The surface this binder covered was mostly β-sheet, with an exposed strand edge, patches of aromatic and aliphatic side chains, and charged groups toward the rim. It belongs to a tail protein from a viral metagenome, and the sequence may represent just one domain.

The target: MGKINVAHPDLVGGAVTALHSHAGGGGGLVSYYAESPGDDSSNSTSWQTKLSLLVEEAGDYLVQWTYELRGSSTTYHRRSRVVHASFGETELANAQMEPRDNAPVEWMACSGFRKVALAVNDTIRIDYCSENATGTAYIRYAAICIIKL

The starting 63-residue minibinder: SKEEILKESMDFFEKRFKRREEYYKKKGFEYKFNITLEELEKEILKFINGELEEYIITGEPVN

The predicted pose of the binder on its target:
């Protein structure tokens, strides 16, 4: 049984997003992938979307994410989250990076995985923001991979 | 299959772990994740077998 690989550029709030899926019948693994590797930044205190991955097939998934976060502020946190968006939003993960004055801390890695039941047209999203507008949050190398169980 | 899920999952994380190590090696730092790739593989196997539903991975350079 052959697989049909579909690449859909999906750009939300950032750099290049590549969507990869494997539509399988009988022997293939169904997975979807998106990435936004470029450096993006914002001083907004409202969530900014770095990457959004569209779900094209319903089911239970292994949802996987990775990204890197840093900030300019010596006082205020930079924030990130991973969201399952359907009719409403469910936060799958949340991470904040405290300011560090004296360490060579540029980019903190944030990754993880979680079992999530997904419906068609749901999205998995990586958001980021700054705690305060006087600081800038930076995010890069964002990627999401979901694998149907 | 479970073997295929494990392979695709590990390919995703291994690529990212290696990139972080290379980046900080170039800057003269050691980099630490809260889990090794060998340990991560075991956690993903637990997930695939229904024994685990989530795991959070973090990393930072070593001072």
């Amino acid at each position: 049984m052959g697989k049909i690989n579909v690449a859909h550029p999906d750009l939300v709030g950032g750099a290049v997003t590549a969507l990869h899926s494997h539509a399988g019948g009988g022997g293939g693994l169904v997975s979807y992938y998106a990435e936004s590797p470029g450096d993006d930044s914002s001083n907004s205190t409202s969530w900014q979307t770095k990457l959004s991955l569209l779900v094209e097939e319903a089911g239970d998934y292994l949802v996987q994410w990775t990204y890197e976060l840093r900030g300019s502020s010596t006082t205020y946190h930079r924030r990130s989250r991973v969201v399952h968006a359907s009719f409403g939003e469910t936060e799958l993960a949340n991470a904040q990076m405290e300011p560090r004055d004296n360490a060579p801390v540029e980019w903190m890695a944030c990754s993880g995985f979680r079992k999530v039941a997904l419906a068609v047209n749901d999205t998995i999203r990586i958001d980021y923001c700054s705690e305060n507008a006087t600081g800038t949050a930076y995010i890069r190398y964002a990627a999401i991979c979901i694998i149907k169980l | 299959s479970k073997e295929e899920i494990l392979k695709e999952s590990m390919d995703f994380f291994e690529k990212r772990f290696k990139r972080r190590e290379e980046y900080y090696k170039k800057k003269g730092f050691e980099y630490k994740f809260n889990i090794t790739l060998e340990e991560l593989e075991k956690e993903i196997l637990k997930f695939i077998n229904g024994e685990l539903e989530e795991y959070i991975i973090t990393g930072e350079p070593v001072n």

All structures and binding outcomes described here are predictions from modelled complexes, not measurements.

At the start, the binder's first helix lay across the sheet and its second helix covered the target's F113. A binder strand paired with the target's backbone from S111 to K115. Each mutant was built on the current lead, initially this design, and compared with it.

The first mutant combined F12I and R19Y, and was predicted to be neutral. The binder's F12 had spread over target residues Y33, Q64 to T66 and A143 to C145. Isoleucine reached only Y33, T66 and A143, while tyrosine took over arginine's contact with the target's Y141. A smaller hydrophobe seemed tolerable at position 12, at least in this pairing.

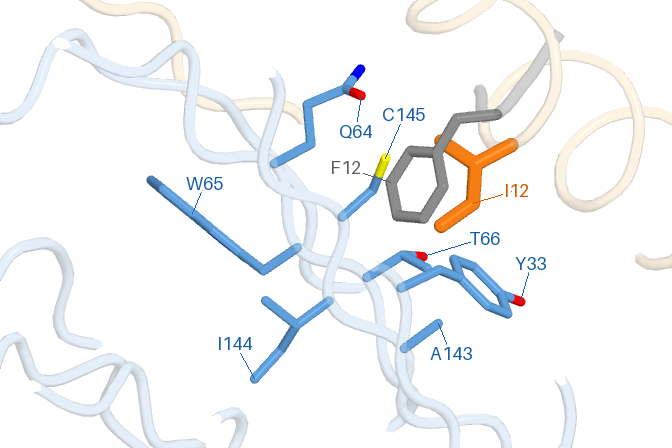
F12I near the target's Y33, T66 and A143, with the old side chain in gray, the new one in orange and target residues in blue. The close-ups each come from a single predicted structure, whose polar contacts are dashed; the text counts only contacts that most of the models share.

S9R with R16S was predicted to be strongly deleterious. The binder's S9 had hydrogen-bonded to the target's Q64, and R16 had engaged target residues Y33, E35 and T66. The mutant could not be placed reliably, so its contacts are unknown. Crowding by a long arginine in place of serine is one possible cause.

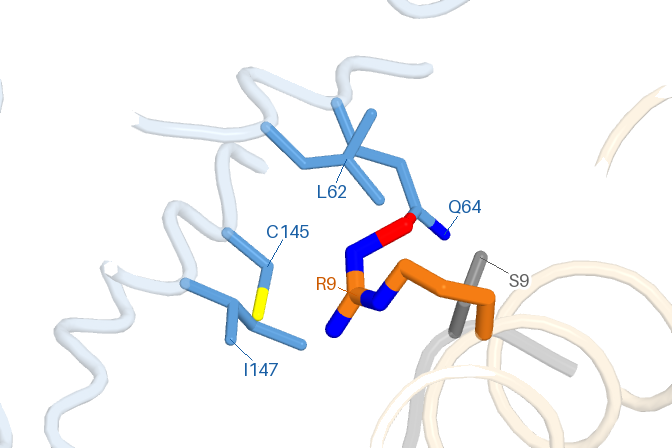
S9R beside the target's L62, Q64, C145 and I147.

For F47Q and P61I, the predicted effect was negative. On the second helix, F47 had rested against the target's L62, F113, R114, K115 and L149. Glutamine kept L62 and F113 and hydrogen-bonded to the K115 backbone, perhaps a poor trade for the ring's broad coverage. Binder position 61 only grazed the target either way.

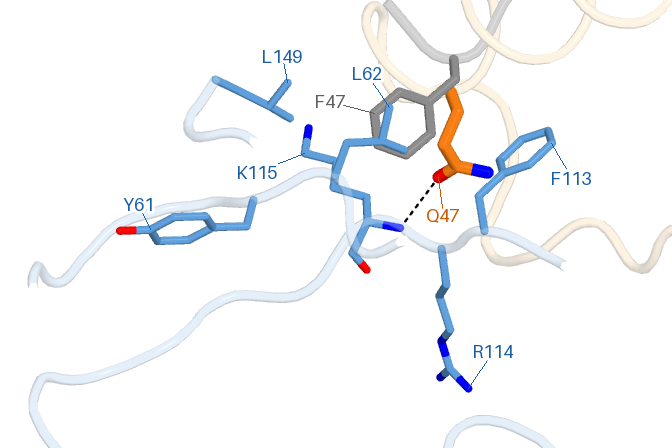
F47Q among the target's L62, F113, R114, K115 and L149.

S1M with E54K was predicted to stabilize the complex, and became the current lead. Neither residue at the binder's N-terminus held a steady contact. In the pairing strand, E54 had formed a salt bridge with the target's R114, whereas lysine put a positive charge beside it. The binder's Y31 gained a hydrogen bond to the target's W107 backbone, but the local contacts do not explain the improvement.

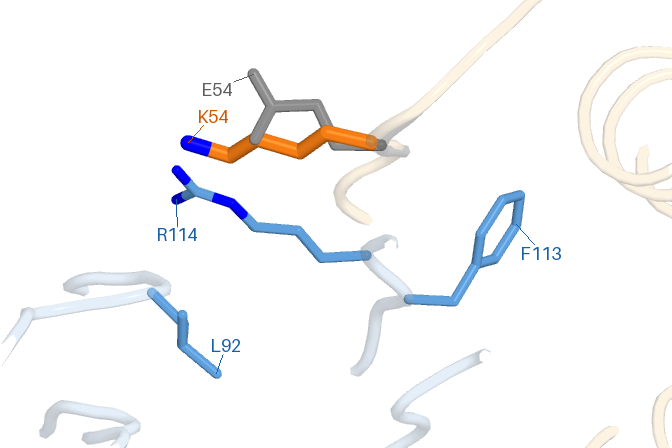
E54K next to the target's L92, F113 and R114.

With F12A and Y31E, the modelled interface deteriorated. Alanine at position 12 touched only the target's Y33 and C145. The binder's Y31, on its first strand, had hydrogen-bonded to the backbone of target residues W107 and A109, and glutamate exchanged this for a salt bridge to R100. Losing either ring could have been responsible.

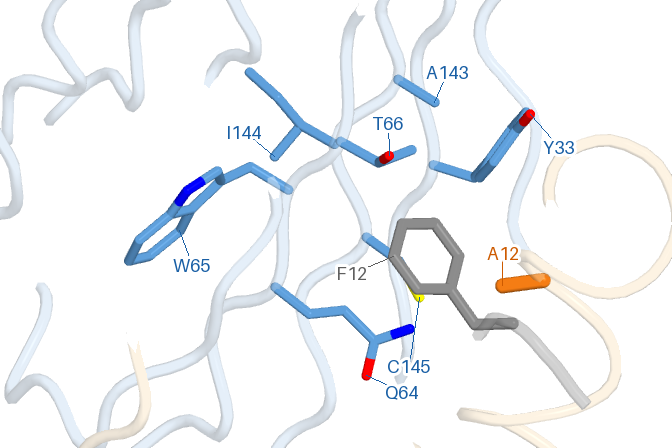
F12A facing the target's Y33, Q64, T66 and C145.

R20Y and Y55R together were predicted to be neutral. Tyrosine at position 20 lost the salt bridge to the target's E68, yet still lay against E68 and A109 and hydrogen-bonded to T66. Arginine at 55 preserved both the side-chain contact and the backbone pairing with the target's F113. Backbone hydrogen bonds can survive a considerable change of side chain.

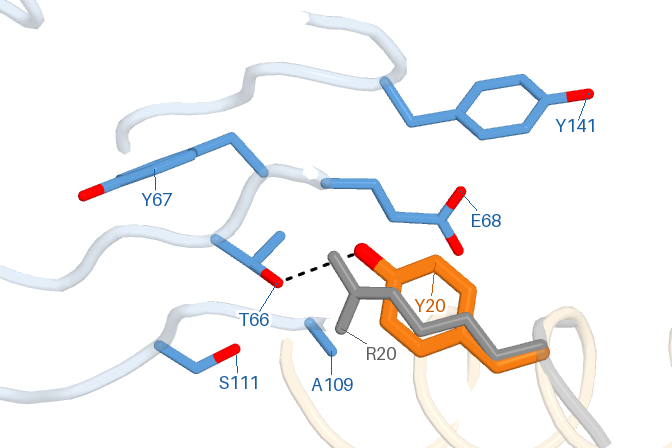
R20Y near the target's T66, E68 and A109.

The pairing of Y31K and I57T was predicted to destabilize the complex. Lysine at 31 found no lasting partner. Threonine at 57 stayed paired with the target's S111 but lost isoleucine's contact with G112, and the binder's F13 slipped off G112 and F113. Glycine leaves room above a sheet, which the smaller threonine may have filled poorly.

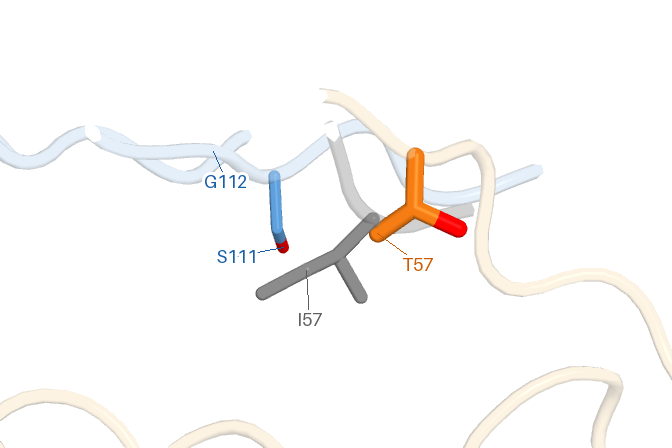
I57T over the target's S111 and G112.

L52M with N63H made no appreciable predicted difference. Methionine touched the target's F113 just as leucine had, a conservative swap in a binder loop. At the C-terminus, histidine added a hydrogen bond to the target's E106, where asparagine had no steady contact. Such exposed bonds compete with water and often add little.

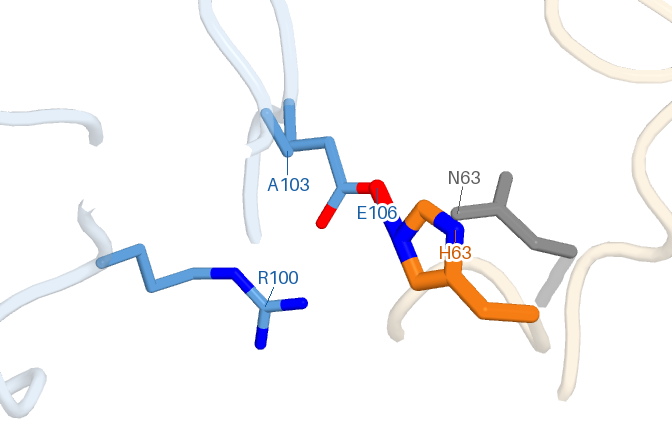
N63H near the target's R100, A103 and E106.

The predicted effect of F13V and E53L was strongly negative. The binder's F13 had spanned the target's Q64 and S111 to F113, while valine merely brushed Q64. Leucine at 53 kept glutamate's contacts with the target's K115, including the backbone pairing. That makes the missing ring in the middle of the interface the likelier cause, although it was not tested alone.

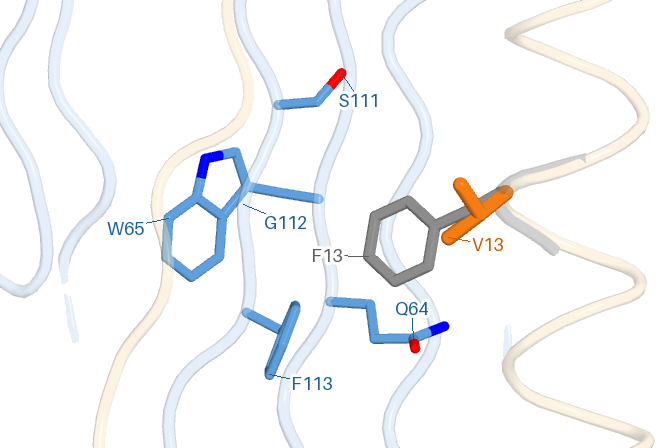
F13V facing the target's Q64, S111, G112 and F113.

S9I with F47H was predicted to be highly deleterious. Isoleucine gave up the hydrogen bond to the target's Q64 and pressed against L62, Q64 and I147. Histidine at 47 retained L62 and F113 but lost R114, K115 and L149. A small polar residue had become bulky and a hydrophobic ring more polar, and either could have hurt.

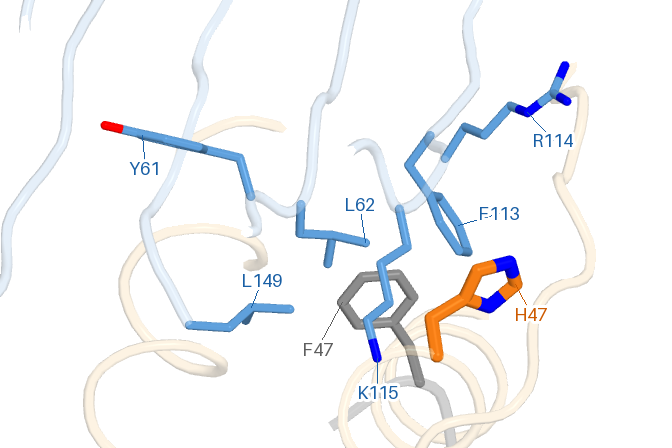
F47H among the target's L62, F113, R114, K115 and L149.

I57L on its own was predicted to destabilize the complex. Like threonine, leucine held on to the target's S111 but not G112. The binder's F13 also left G112, and its Y31 lost its hydrogen bonds to the target backbone. Since leucine and isoleucine are isomers, shape appears to matter here as well as hydrophobicity.

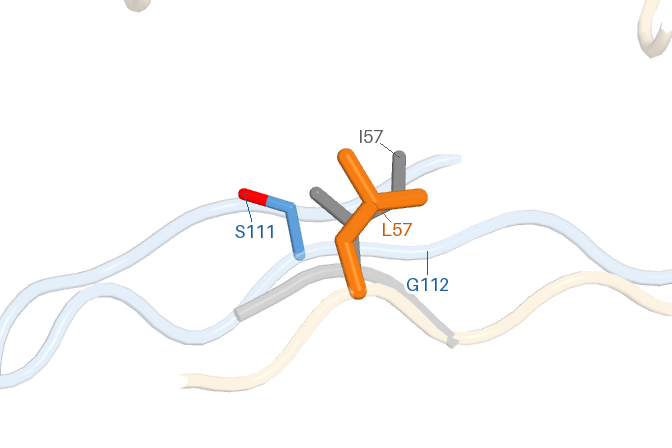
I57L over the target's S111 and G112.

With S9N and R20K, the modelled interface deteriorated sharply. Asparagine touched the target's L62 and Q64 without serine's hydrogen bond. Lysine kept the salt bridge to the target's E68, but lost the bonds to T66 and Y67 and came near the positive R140. Every larger residue tried at position 9 had accompanied a steep predicted decline, suggesting a tight site, though each came with a second substitution.

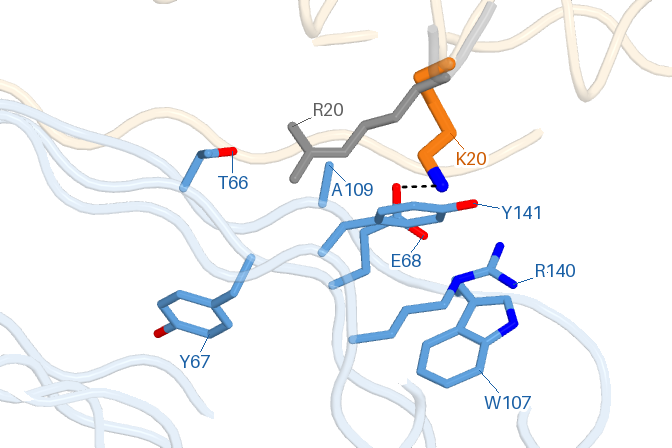
R20K near the target's T66, Y67, E68 and R140.

The single substitution Y24F was predicted to be neutral. Removing this hydroxyl from the first helix eliminated a hydrogen bond to the target's W107 backbone and left only a glancing contact. The binder's Y23 settled against W107, possibly compensating, and the bond appeared dispensable.

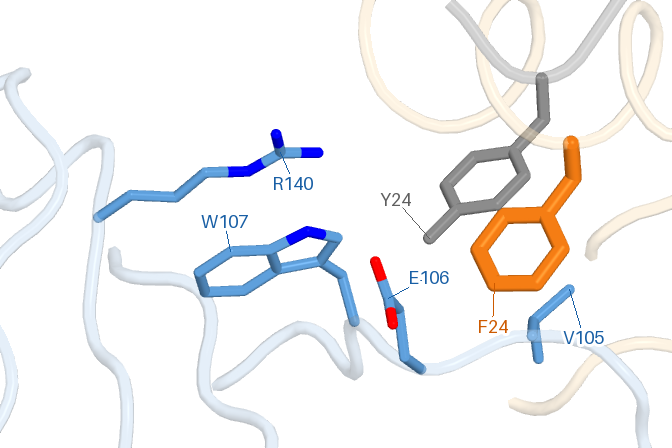
Y24F beside the target's V105, E106 and W107.

E4N and I56Y left the modelled interface about as good as before. Position 4 traded a contact with the target's G27 for a faint one with L29. Tyrosine at 56 kept isoleucine's contact with the target's W65, reached A93, and hydrogen-bonded to R114 and the L92 backbone. The binder's I57 meanwhile lost the target's G112, which may have offset those additions.

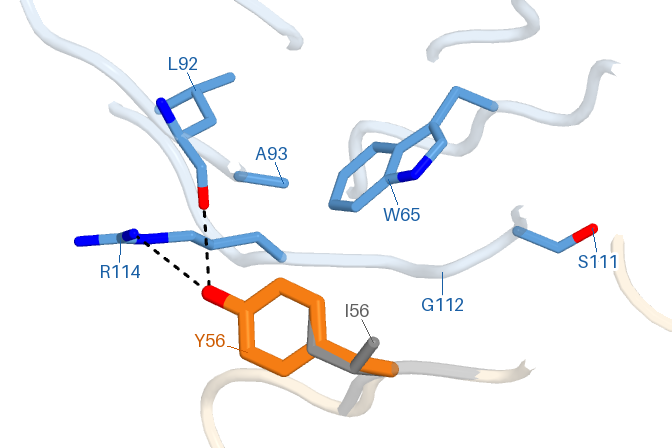
I56Y among the target's W65, L92, A93 and R114.

For E8L with R19W, the predicted effect was also neutral. Leucine lay against the target's L29 and I147 as glutamate had, without the hydrogen bond to S31. Tryptophan met the target's Y141, like arginine and tyrosine before it. Extra hydrophobicity along these margins of the helix brought no evident reward.

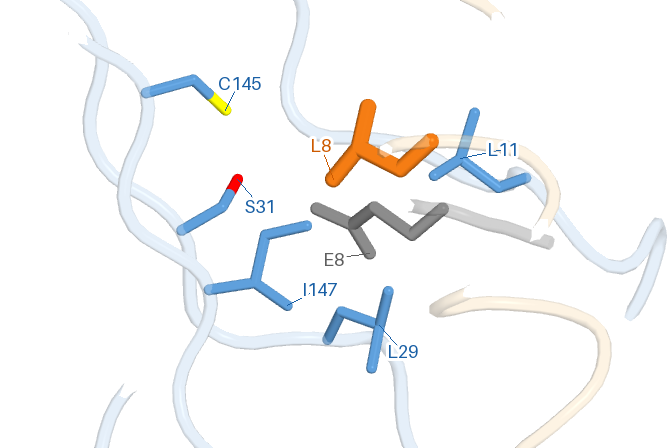
E8L next to the target's L29, S31 and I147.

R16E alone was predicted to be beneficial, and this mutant became the current lead. Arginine had made a salt bridge to the target's E35 and a hydrogen bond to Y33. Glutamate kept only the contact with T66, while the binder's Y24 gained a hydrogen bond to the target's V105 backbone. The contacts offer no clear explanation, though easing repulsion with the binder's own R19 and R20 is conceivable. The result also pointed toward S9R in the earlier S9R and R16S mutant.

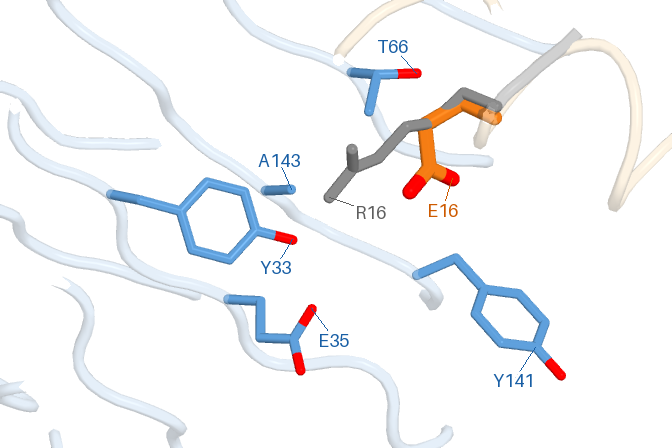
R16E near the target's Y33, E35 and T66.

With E4K and R20M, the modelled interface improved, and both were carried into the current lead. Position 4 only skimmed the target's L29 before and after. Methionine gave up arginine's salt bridge and hydrogen bonds, lying instead along the target's E68, M108 and A109, while the binder's F13 added contacts with target residues T66 and S111. Better nonpolar fit is a plausible reason, but neither substitution was isolated.

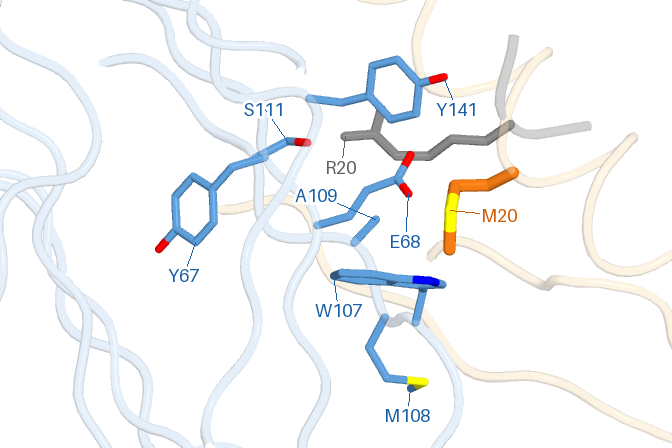
R20M against the target's E68, M108 and A109.

Y31R by itself was predicted to be deleterious. Tyrosine had covered the target's M108 and A109 and hydrogen-bonded to the A109 backbone. Arginine made no stable contact, and the binder's Y24 lost its hold on the target's E106 and W107. As the glutamate and lysine mutants had hinted, a flexible charged side chain seemed a poor stand-in for this ring.

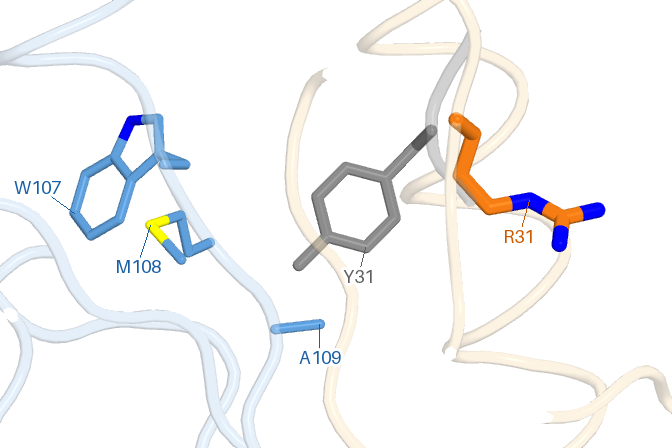
Y31R near the target's W107, M108 and A109.

The best design overall carried S1M, E4K, R16E, R20M and E54K. Its interface was modelled with confidence, and its predicted binding was far better than that of the starting design.

The final sequence: MKEKILKESMDFFEKEFKRMEEYYKKKGFEYKFNITLEELEKEILKFINGELEKYIITGEPVN

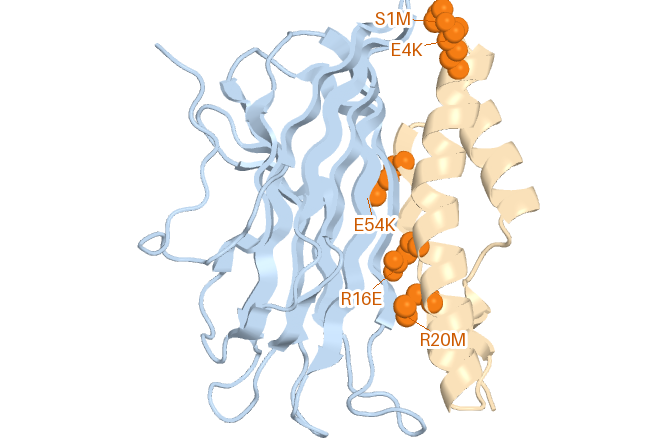
The final complex, with the target in pale blue, the binder in pale orange and the side chains that differ from the start as orange spheres.

Against this target, the predictions favor a binder strand paired with the target's S111 to K115, surrounded by well-fitted nonpolar side chains. The clearest preferences are isoleucine at binder position 57, over the target's G112, and tyrosine at 31, beside the target's M108 and A109. Paired substitutions also support phenylalanines at 13 and 47 around the target's F113, a small serine at 9 facing its Q64, and a sizeable hydrophobe at 12. Glutamate is favored over arginine at 16, and methionine suits position 20 in combination with K4.

The predictions argue against enlarging binder position 9, shrinking 13, making 47 polar, putting a charge at 31 or reshaping 57. Binder positions 8, 19, 24, 52, 55, 56 and 63 look more forgiving. Salt bridges were a poor guide, since every step that improved predicted binding gave one up.